The binder in this study covers a patch around the active site of a thioredoxin from Hoyosellaceae. The surface is built from loops and the edges of neighbouring helices, and it mixes nonpolar side chains with polar groups and charge. The binder is a nanobody of 116 residues. All structures and binding effects described here are model predictions, and none is an experimental finding.

Target sequence: MPAIAQVGNSDFWTKVRDSEAAAIVEFWGPWCGLCRAFTPTLEQFAEDNASQLHVFGVHVGNEPDIAAEYGVTSTPTTLVFHQGKVVRTMKGVRSRAELDAELAEFL

Starting nanobody sequence: QVQLVESGGGLVRTGGSLRLSCAASGSGADINGAKWYRQAPGLQREWIATIYDDGLVEYASSVEGRFTGSRENEETVYLYLNNLEPEDTAVYYCEVVIKKGFKKYWGQGTQVTVSS

Co-folded model of the target and the binder:
């Protein structure tokens, strides 16, 4: 059960693409064992950095069109949006240290 | 283009066992994960197990310890039903999400009937 705010067709544009701060988006699914391992780390990262950036989730089974639009074919895949564009792609699991390093410029 | 077939149901006495299978067929039928549900007459459909893509299985409390889910291969999952009770009588369904495009599919259901 993710604590990360979920976005879909009704609010993806406004919450993610229009965001002034970087928006970190985890594409995930309930069948995904790697997501169960990664999501707690991402939740902690989100809590620690809530004043600098936004973190959202996209359930790919419910939002296959969003996944298709951004070429997401595996889970977890984490995209970083800044100023309406994907500026980072992270496929697979990341440790907390890896998240901090990869996203340092947005912190 | 993708079809799901549940099978393995039948009539069994209290304390008996059955193995249900859920098999995907068709182009691009590889399964990311699966969920098992059941629906007894007059009741709402009840989630009973989730089989993850890595083989981990989570269960509803009503069946934990008696039912075992497993992944046979990329197209097939099983649900082993042990120590069956009359309250387990239901149509059992699987829902899968295939790897290609994350599309969801449901099977037609397989009837399990547990007699006293």
């Amino acid at each position: 059960m993710p604590a990360i705010a979920q976005v879909g067709n009704s609010d993806f544009w406004t919450k993610v693409r229009d965001s002034e701060a970087a928006a970190i988006v985890e594409f995930w699914g309930p069948w995904c064992g790697l997501c169960r391992a990664f999501t707690p780390t991402l939740e902690q990262f989100a809590e620690d950095n809530a004043s600098q950036l936004h973190v959202f989730g996209v359930h790919v089974g419910n939002e296959p069109d969003i996944a298709a639009e951004y070429g997401v074919t595996s889970t977890p895949t984490t995209l970083v949006f800044h100023q309406g564009k994907v500026v980072r792609t992270m496929k697979g699991v990341r440790s907390r240290a890896e998240l901090d390093a990869e996203l340092a410029e947005f912190l | 283009q993708v079809q799901l077939v549940e099978s393995g149901g039948g009539l069994v006495r209290t304390g008996g066992s059955l193995r249900l299978s859920c098999a995907a067929s068709g182009s691009g039928a590889d399964i990311n994960g699966a969920k098992w549900y059941r629906q007894a007459p007059g009741l709402q459909r009840e989630w009973i197990a989730t089989i993850y893509d890595d083989g981990l299985v989570e269960y509803a409390s009503s069946v934990e310890g008696r039912f075992t889910g497993s992944r046979e291969n990329e197209e097939t999952v099983y649900l082993y039903l042990n120590n069956l009770e009359p309250e387990d009588t239901a149509v059992y369904y699987c829902e899968v999400v295939i790897k290609k495009g994350f599309k969801k599919y449901w099977g037609q259901g397989t009837q399990v009937t547990v007699s006293s």

Residues are numbered sequentially along each chain, without an antibody numbering scheme. On the target, the patch comprises loop residues P30, W31, C32, V60 to N62 and V72 to T75, with G33, R36, P64 and A67 in helices. Every swap is in the nanobody, in or beside its binding loops CDR1, CDR2 and CDR3. Each trial is compared with the baseline, the best design so far. At first this is the starting nanobody, which the model cannot place reliably on the target, so its residues have no assignable contacts.

Trial 1 makes V97→T in CDR3, replacing a methyl group with a hydroxyl. Predicted recognition of the target is essentially unchanged. The variant still has no dependable placement, and the swap is not kept.

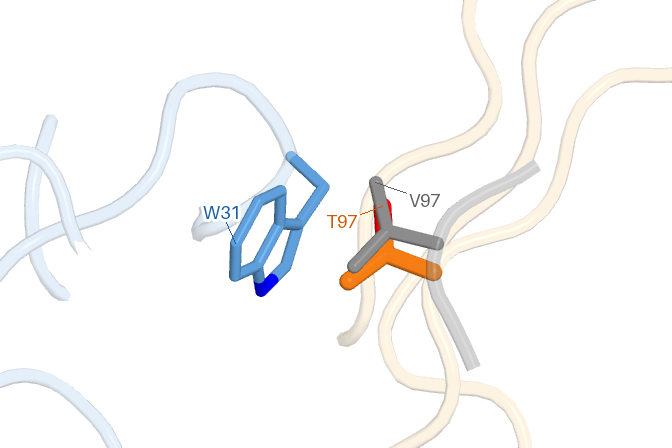
V97→T near target W31, with the old side chain in gray, the new one in orange and target residues in blue. Throughout, dashed lines are the polar contacts of just the one model drawn; the text follows the consensus of the predictions, so the two can differ.

Trial 2 makes L56→E, putting an acid in place of a CDR2 leucine. The variant is predicted to behave much like the baseline. The added charge does not settle the nanobody on the target, and leucine stays.

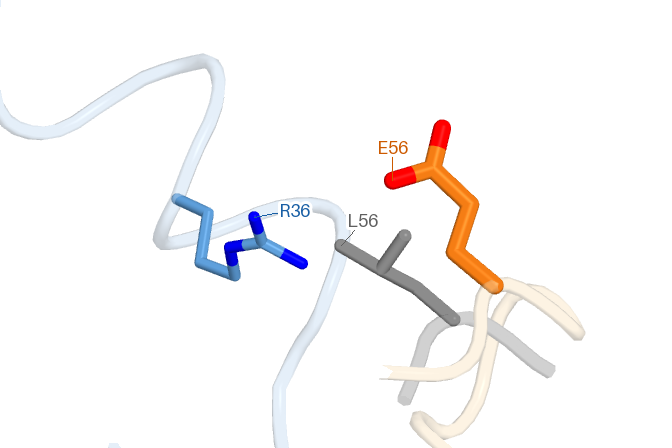
L56→E with target R36.

Trial 3 combines V97→T + F102→W in CDR3, adding a hydroxyl and enlarging an aromatic ring. The predicted verdict is a roughly equivalent binder. Its position remains uncertain, and neither swap is kept.

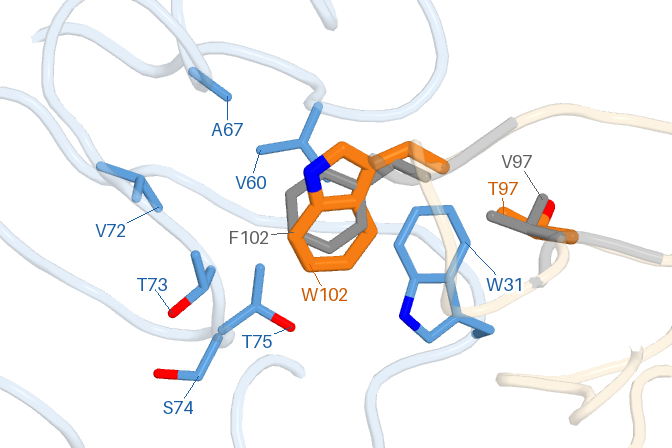
V97→T + F102→W with target W31, V60, A67 and V72 to T75.

Trial 4 makes Y52→N + E58→Q, replacing a ring and an acid in CDR2 with neutral amides. The pair is predicted to be detrimental. With no reliable complex before or after, contacts cannot explain the loss.

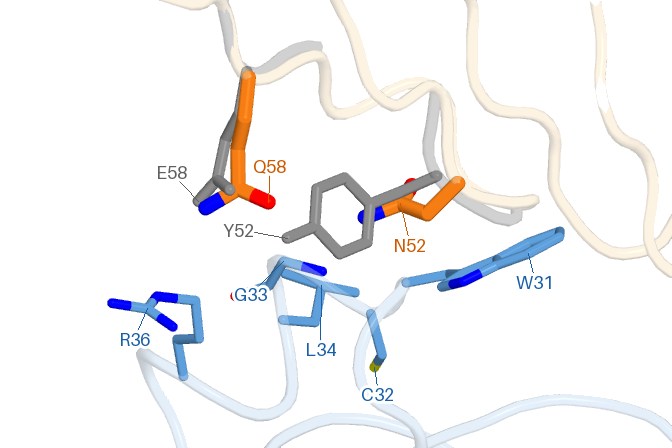
Y52→N + E58→Q with target W31 to L34 and R36.

Trial 5 makes D53→Y, exchanging a small CDR2 acid for a large aromatic. Compared with the baseline, it produces looser predicted binding. The loss belongs to this one swap, but the variant has no trustworthy placement to show why.

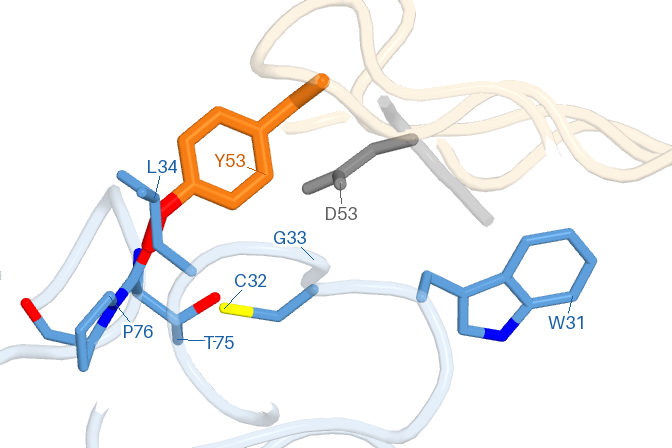
D53→Y with target W31 to L34, T75 and P76.

Trial 6 joins N32→D in CDR1 with T50→I + Y52→P in CDR2. Predicted recognition is poorer. Proline restricts the backbone and may suit this loop badly, but the binding mode stays unresolved and any of the swaps could be responsible.

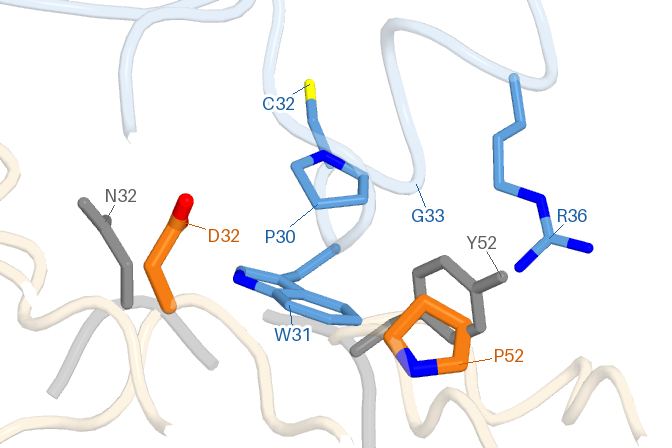
N32→D and Y52→P with target P30 to G33 and R36.

Trial 7 makes L56→Y + E58→P + F102→L, reshaping CDR2 and removing a ring from CDR3. The variant behaves in the model as a compromised binder. Again no contacts can be assigned, and the starting sequence remains the baseline.

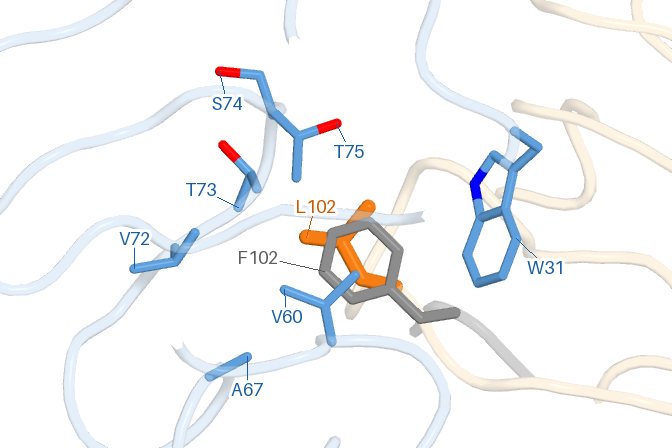
F102→L with target W31, V60, A67 and V72 to T75.

Trial 8 makes K35→L + Y52→D + V97→T, changing one residue each in CDR1, CDR2 and CDR3, none with a known partner. The predicted verdict is a greatly improved binder, and it becomes the baseline.

The nanobody now takes up a defined position. Its L35 rests against target P30, D52 lies against target W31 while forming a salt bridge with target R36, and T97 both touches and hydrogen bonds to W31. The chemistry is plausibly complementary: a hydrocarbon meets proline, an acid meets arginine, and a small polar group meets tryptophan. V97→T made little difference alone, so the gain appears to need at least one of the other swaps.

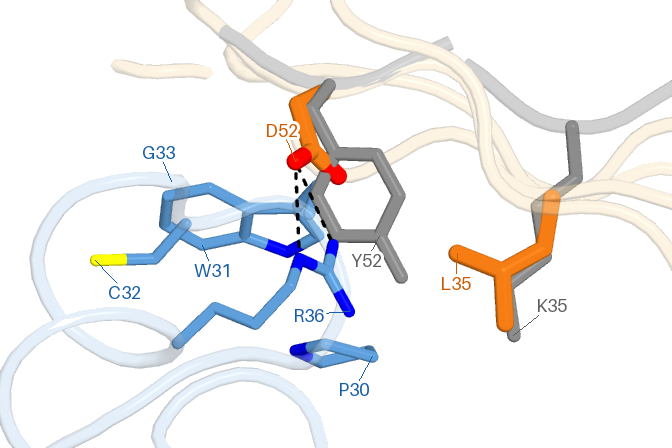
K35→L and Y52→D with target P30 to G33 and R36.

Trial 9 makes T50→W + D53→E + G101→E. In the baseline, T50 grazes target P30, W31 and R36, and G101 just reaches target P64. D53 lies against target W31, shares a backbone-to-backbone hydrogen bond with it, and also bonds to the backbone of target G33. The combination is predicted to be strongly detrimental. The defined placement is lost. Every swap adds bulk, so crowding is a reasonable guess, though it cannot be traced to one position.

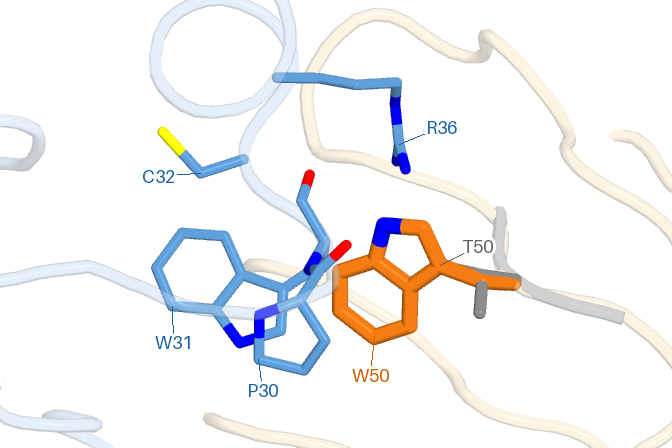
T50→W with target P30, W31, C32 and R36.

Trial 10 makes L35→D, changing the leucine that rests against target P30. It produces much looser predicted binding. The model can no longer place the nanobody with confidence. A carboxylate is costly to strip of water, and a proline ring offers nothing in return, so this position probably needs a nonpolar side chain. The starting lysine, also charged, likewise went with an undefined complex.

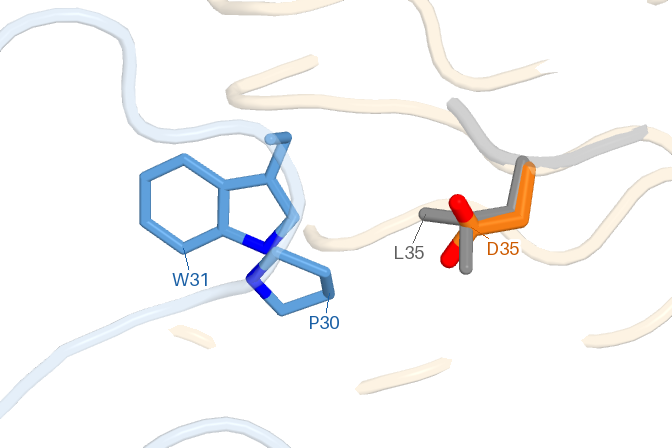
L35→D with target P30 and W31.

Trial 11 makes L35→S + I51→T + E58→R. Beforehand, L35 contacts target P30, I51 skims target W31, and E58 forms a salt bridge with target R36. Predicted recognition is poorer. The complex persists and T51 still skims W31, but S35 has no stable partner, and R58 lies against R36, positive charge beside positive charge. Lost nonpolar contact and repulsion are both likely contributors.

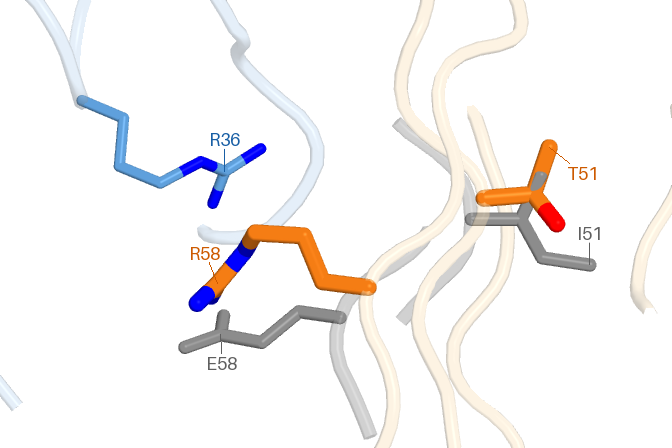
I51→T and E58→R with target R36.

Trial 12 makes F102→R. The CDR3 phenylalanine nestles among target W31, V60, A67, V72, T73, S74 and T75. The variant is predicted to be a severely compromised binder. No reliable complex remains. This uncharged, partly greasy site seems to call for an aromatic ring, and it has no acid to compensate a buried arginine.

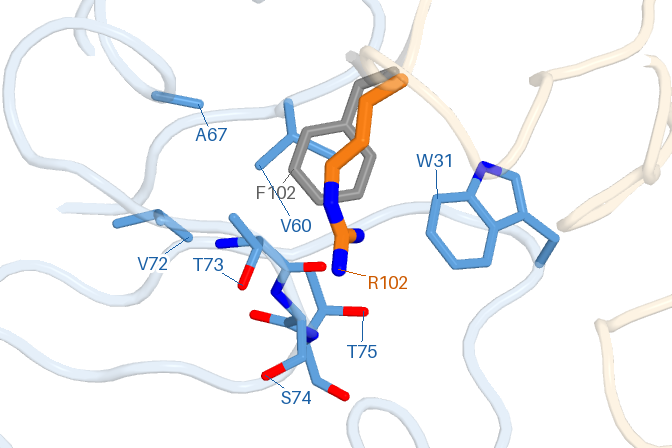
F102→R with target W31, V60, A67 and V72 to T75.

Trial 13 makes N32→A + L35→T + E58→D, shortening the residues that meet target W31, P30 and R36, respectively. The predicted verdict is a greatly impaired binder. Its placement becomes uncertain. Aspartate keeps the charge of glutamate but has less reach, and the other side chains offer less surface, so several contacts may fail together.

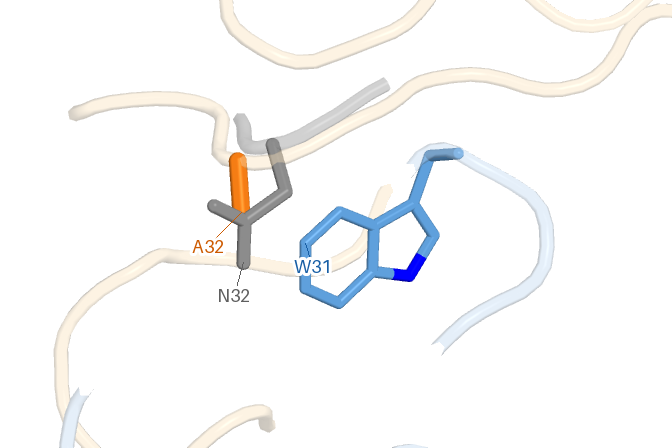
N32→A with target W31.

Trial 14 makes G55→D + F102→W. G55 in CDR2 has no lasting contact with the target, while F102 occupies the site between target W31, V60, A67 and V72 to T75. The pair is predicted to be beneficial and is carried forward.

W102 keeps the contacts with W31, V60 and T73 to T75, no longer lies against A67, and hydrogen bonds to the backbone of V72. D55 finds no steady partner, and binder D53 loses its bond to target G33. The indole, an aromatic ring system with a hydrogen bond donor, is the likelier source of the gain, although D55 cannot be excluded. The same tryptophan brought no evident benefit in trial 3, perhaps because it helps only once the rest of the interface holds it in place.

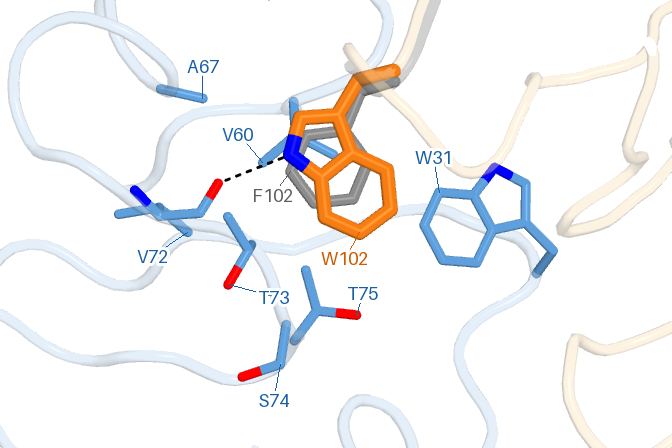
F102→W with target W31, V60, A67 and V72 to T75.

Trial 15 makes L56→G, removing a CDR2 side chain that has no persistent target contact. It produces tighter predicted binding and enters the baseline. Glycine makes no steady contact either, so the interface does not explain the gain. Its backbone freedom may ease the CDR2 turn, which would fit the lack of benefit from glutamate and from the tyrosine-containing variant, although both were tried on the starting design.

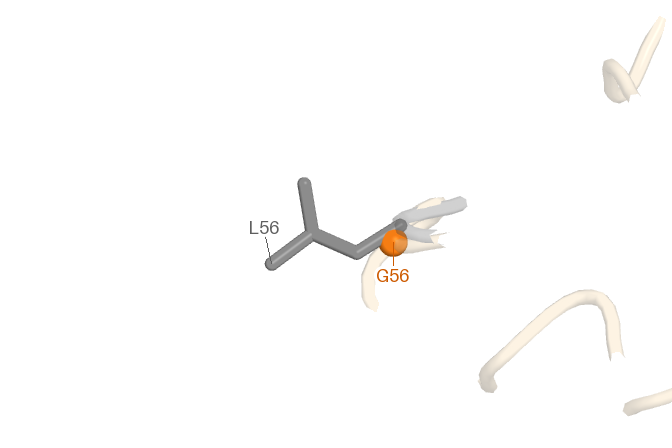
L56→G, with no target residue close enough to be drawn.

Trial 16 makes T50→S + I51→L + T97→S. Both threonines now sit against target W31, T97 also hydrogen bonds to it, and I51 brushes it. Predicted recognition is far poorer. The nanobody loses its defined position, although each swap is conservative. Serine keeps the hydroxyl but lacks the methyl group, and all of the swaps remove branching next to the backbone, which suggests that exact shape matters around W31.

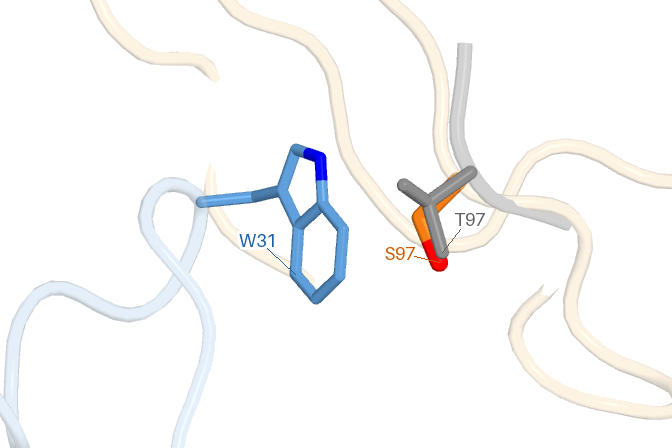
T97→S with target W31.

Trial 17 makes A29→S + N32→V in CDR1. A29 has no regular partner, and N32 leans on target W31. The variant is predicted to bind about as well as the baseline and is not adopted. S29 remains without a steady contact, V32 keeps the one with W31, and binder D53 regains its bond to the backbone of target G33. Position 32 apparently can do without an amide if a similarly sized side chain meets the ring.

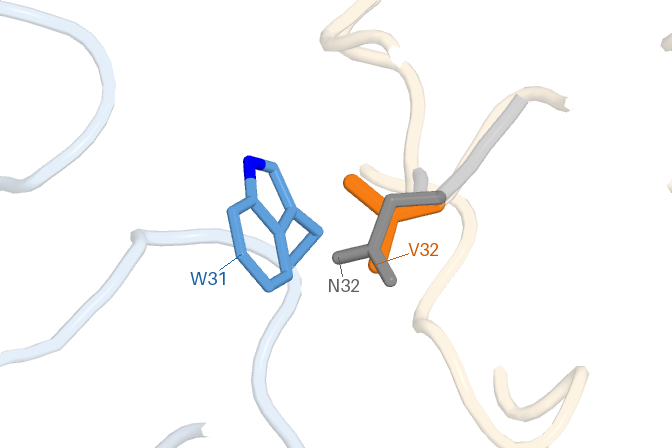
N32→V with target W31.

Trial 18 makes D52→E + T97→I. Both original residues touch target W31, with D52 also bridging to target R36 and T97 hydrogen bonding to W31. The predicted verdict is a greatly impaired binder. E52 retains the salt bridge and the W31 contact and additionally reaches target G33. I97 still touches W31 but cannot hydrogen bond to it, and binder N32 loses its contact with that ring. The missing hydroxyl, the added bulk, or both probably spoil the fit despite the surviving salt bridge.

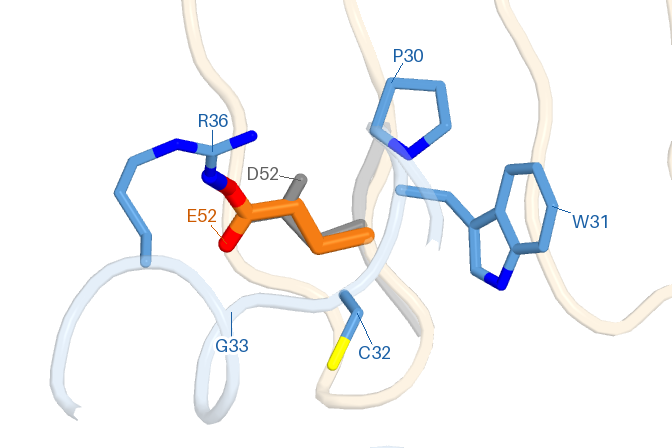
D52→E with target P30 to G33 and R36.

Trial 19 makes D53→E + G101→R. D53 lies against target W31 and bonds to it backbone to backbone, while G101 only grazes target P64. The pair is predicted to be strongly detrimental. E53 and R101 keep those same contacts, which therefore do not explain the loss. Trial 9 also lengthened D53 and replaced G101, so either position may need its original residue. The loss with D53→Y in trial 5 adds some support for aspartate at 53.

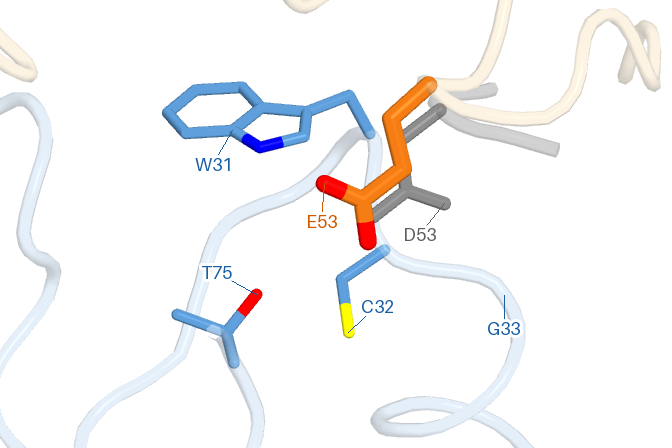
D53→E with target W31, C32, G33 and T75.

The best design overall is the one from trial 15, carrying K35→L + Y52→D + G55→D + L56→G + V97→T + F102→W. It has a confidently modelled interface and is predicted to bind far better than the starting nanobody.

Final nanobody sequence: QVQLVESGGGLVRTGGSLRLSCAASGSGADINGALWYRQAPGLQREWIATIDDDDGVEYASSVEGRFTGSRENEETVYLYLNNLEPEDTAVYYCEVTIKKGWKKYWGQGTQVTVSS

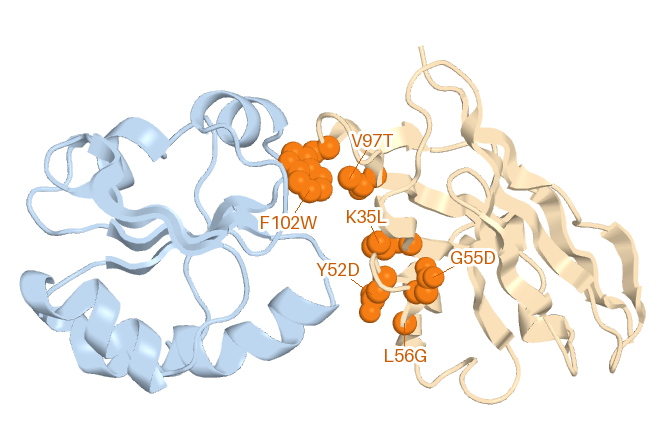
The whole final complex, with the target in pale blue, the binder in pale orange and side chains that differ from the start as orange spheres.

The predictions favor a binder that closely surrounds target W31. Small residues do much of this work: asparagine or valine at binder position 32, threonine at 50, aspartate at 52 and 53, and threonine at 97 with its hydrogen bonding hydroxyl. Position 102 is best served by an aromatic, with tryptophan able to lie between target W31, V60 and T73 to T75 and bond to the backbone of V72. Around this core, the predictions favor leucine at 35 against target P30 and the acids D52 and E58 against target R36. Binder K104, never varied, touches target G61 and hydrogen bonds to N62, and glycine is preferred at 56 without any steady contact.

The clearest things to avoid, on these predictions, are an acid at 35 and arginine at 102. Evidence from combined swaps also argues against small polar residues at 35, positive charge facing target R36, large charged replacements for G101, and most changes of size in the small side chains around W31, even when their chemistry is preserved.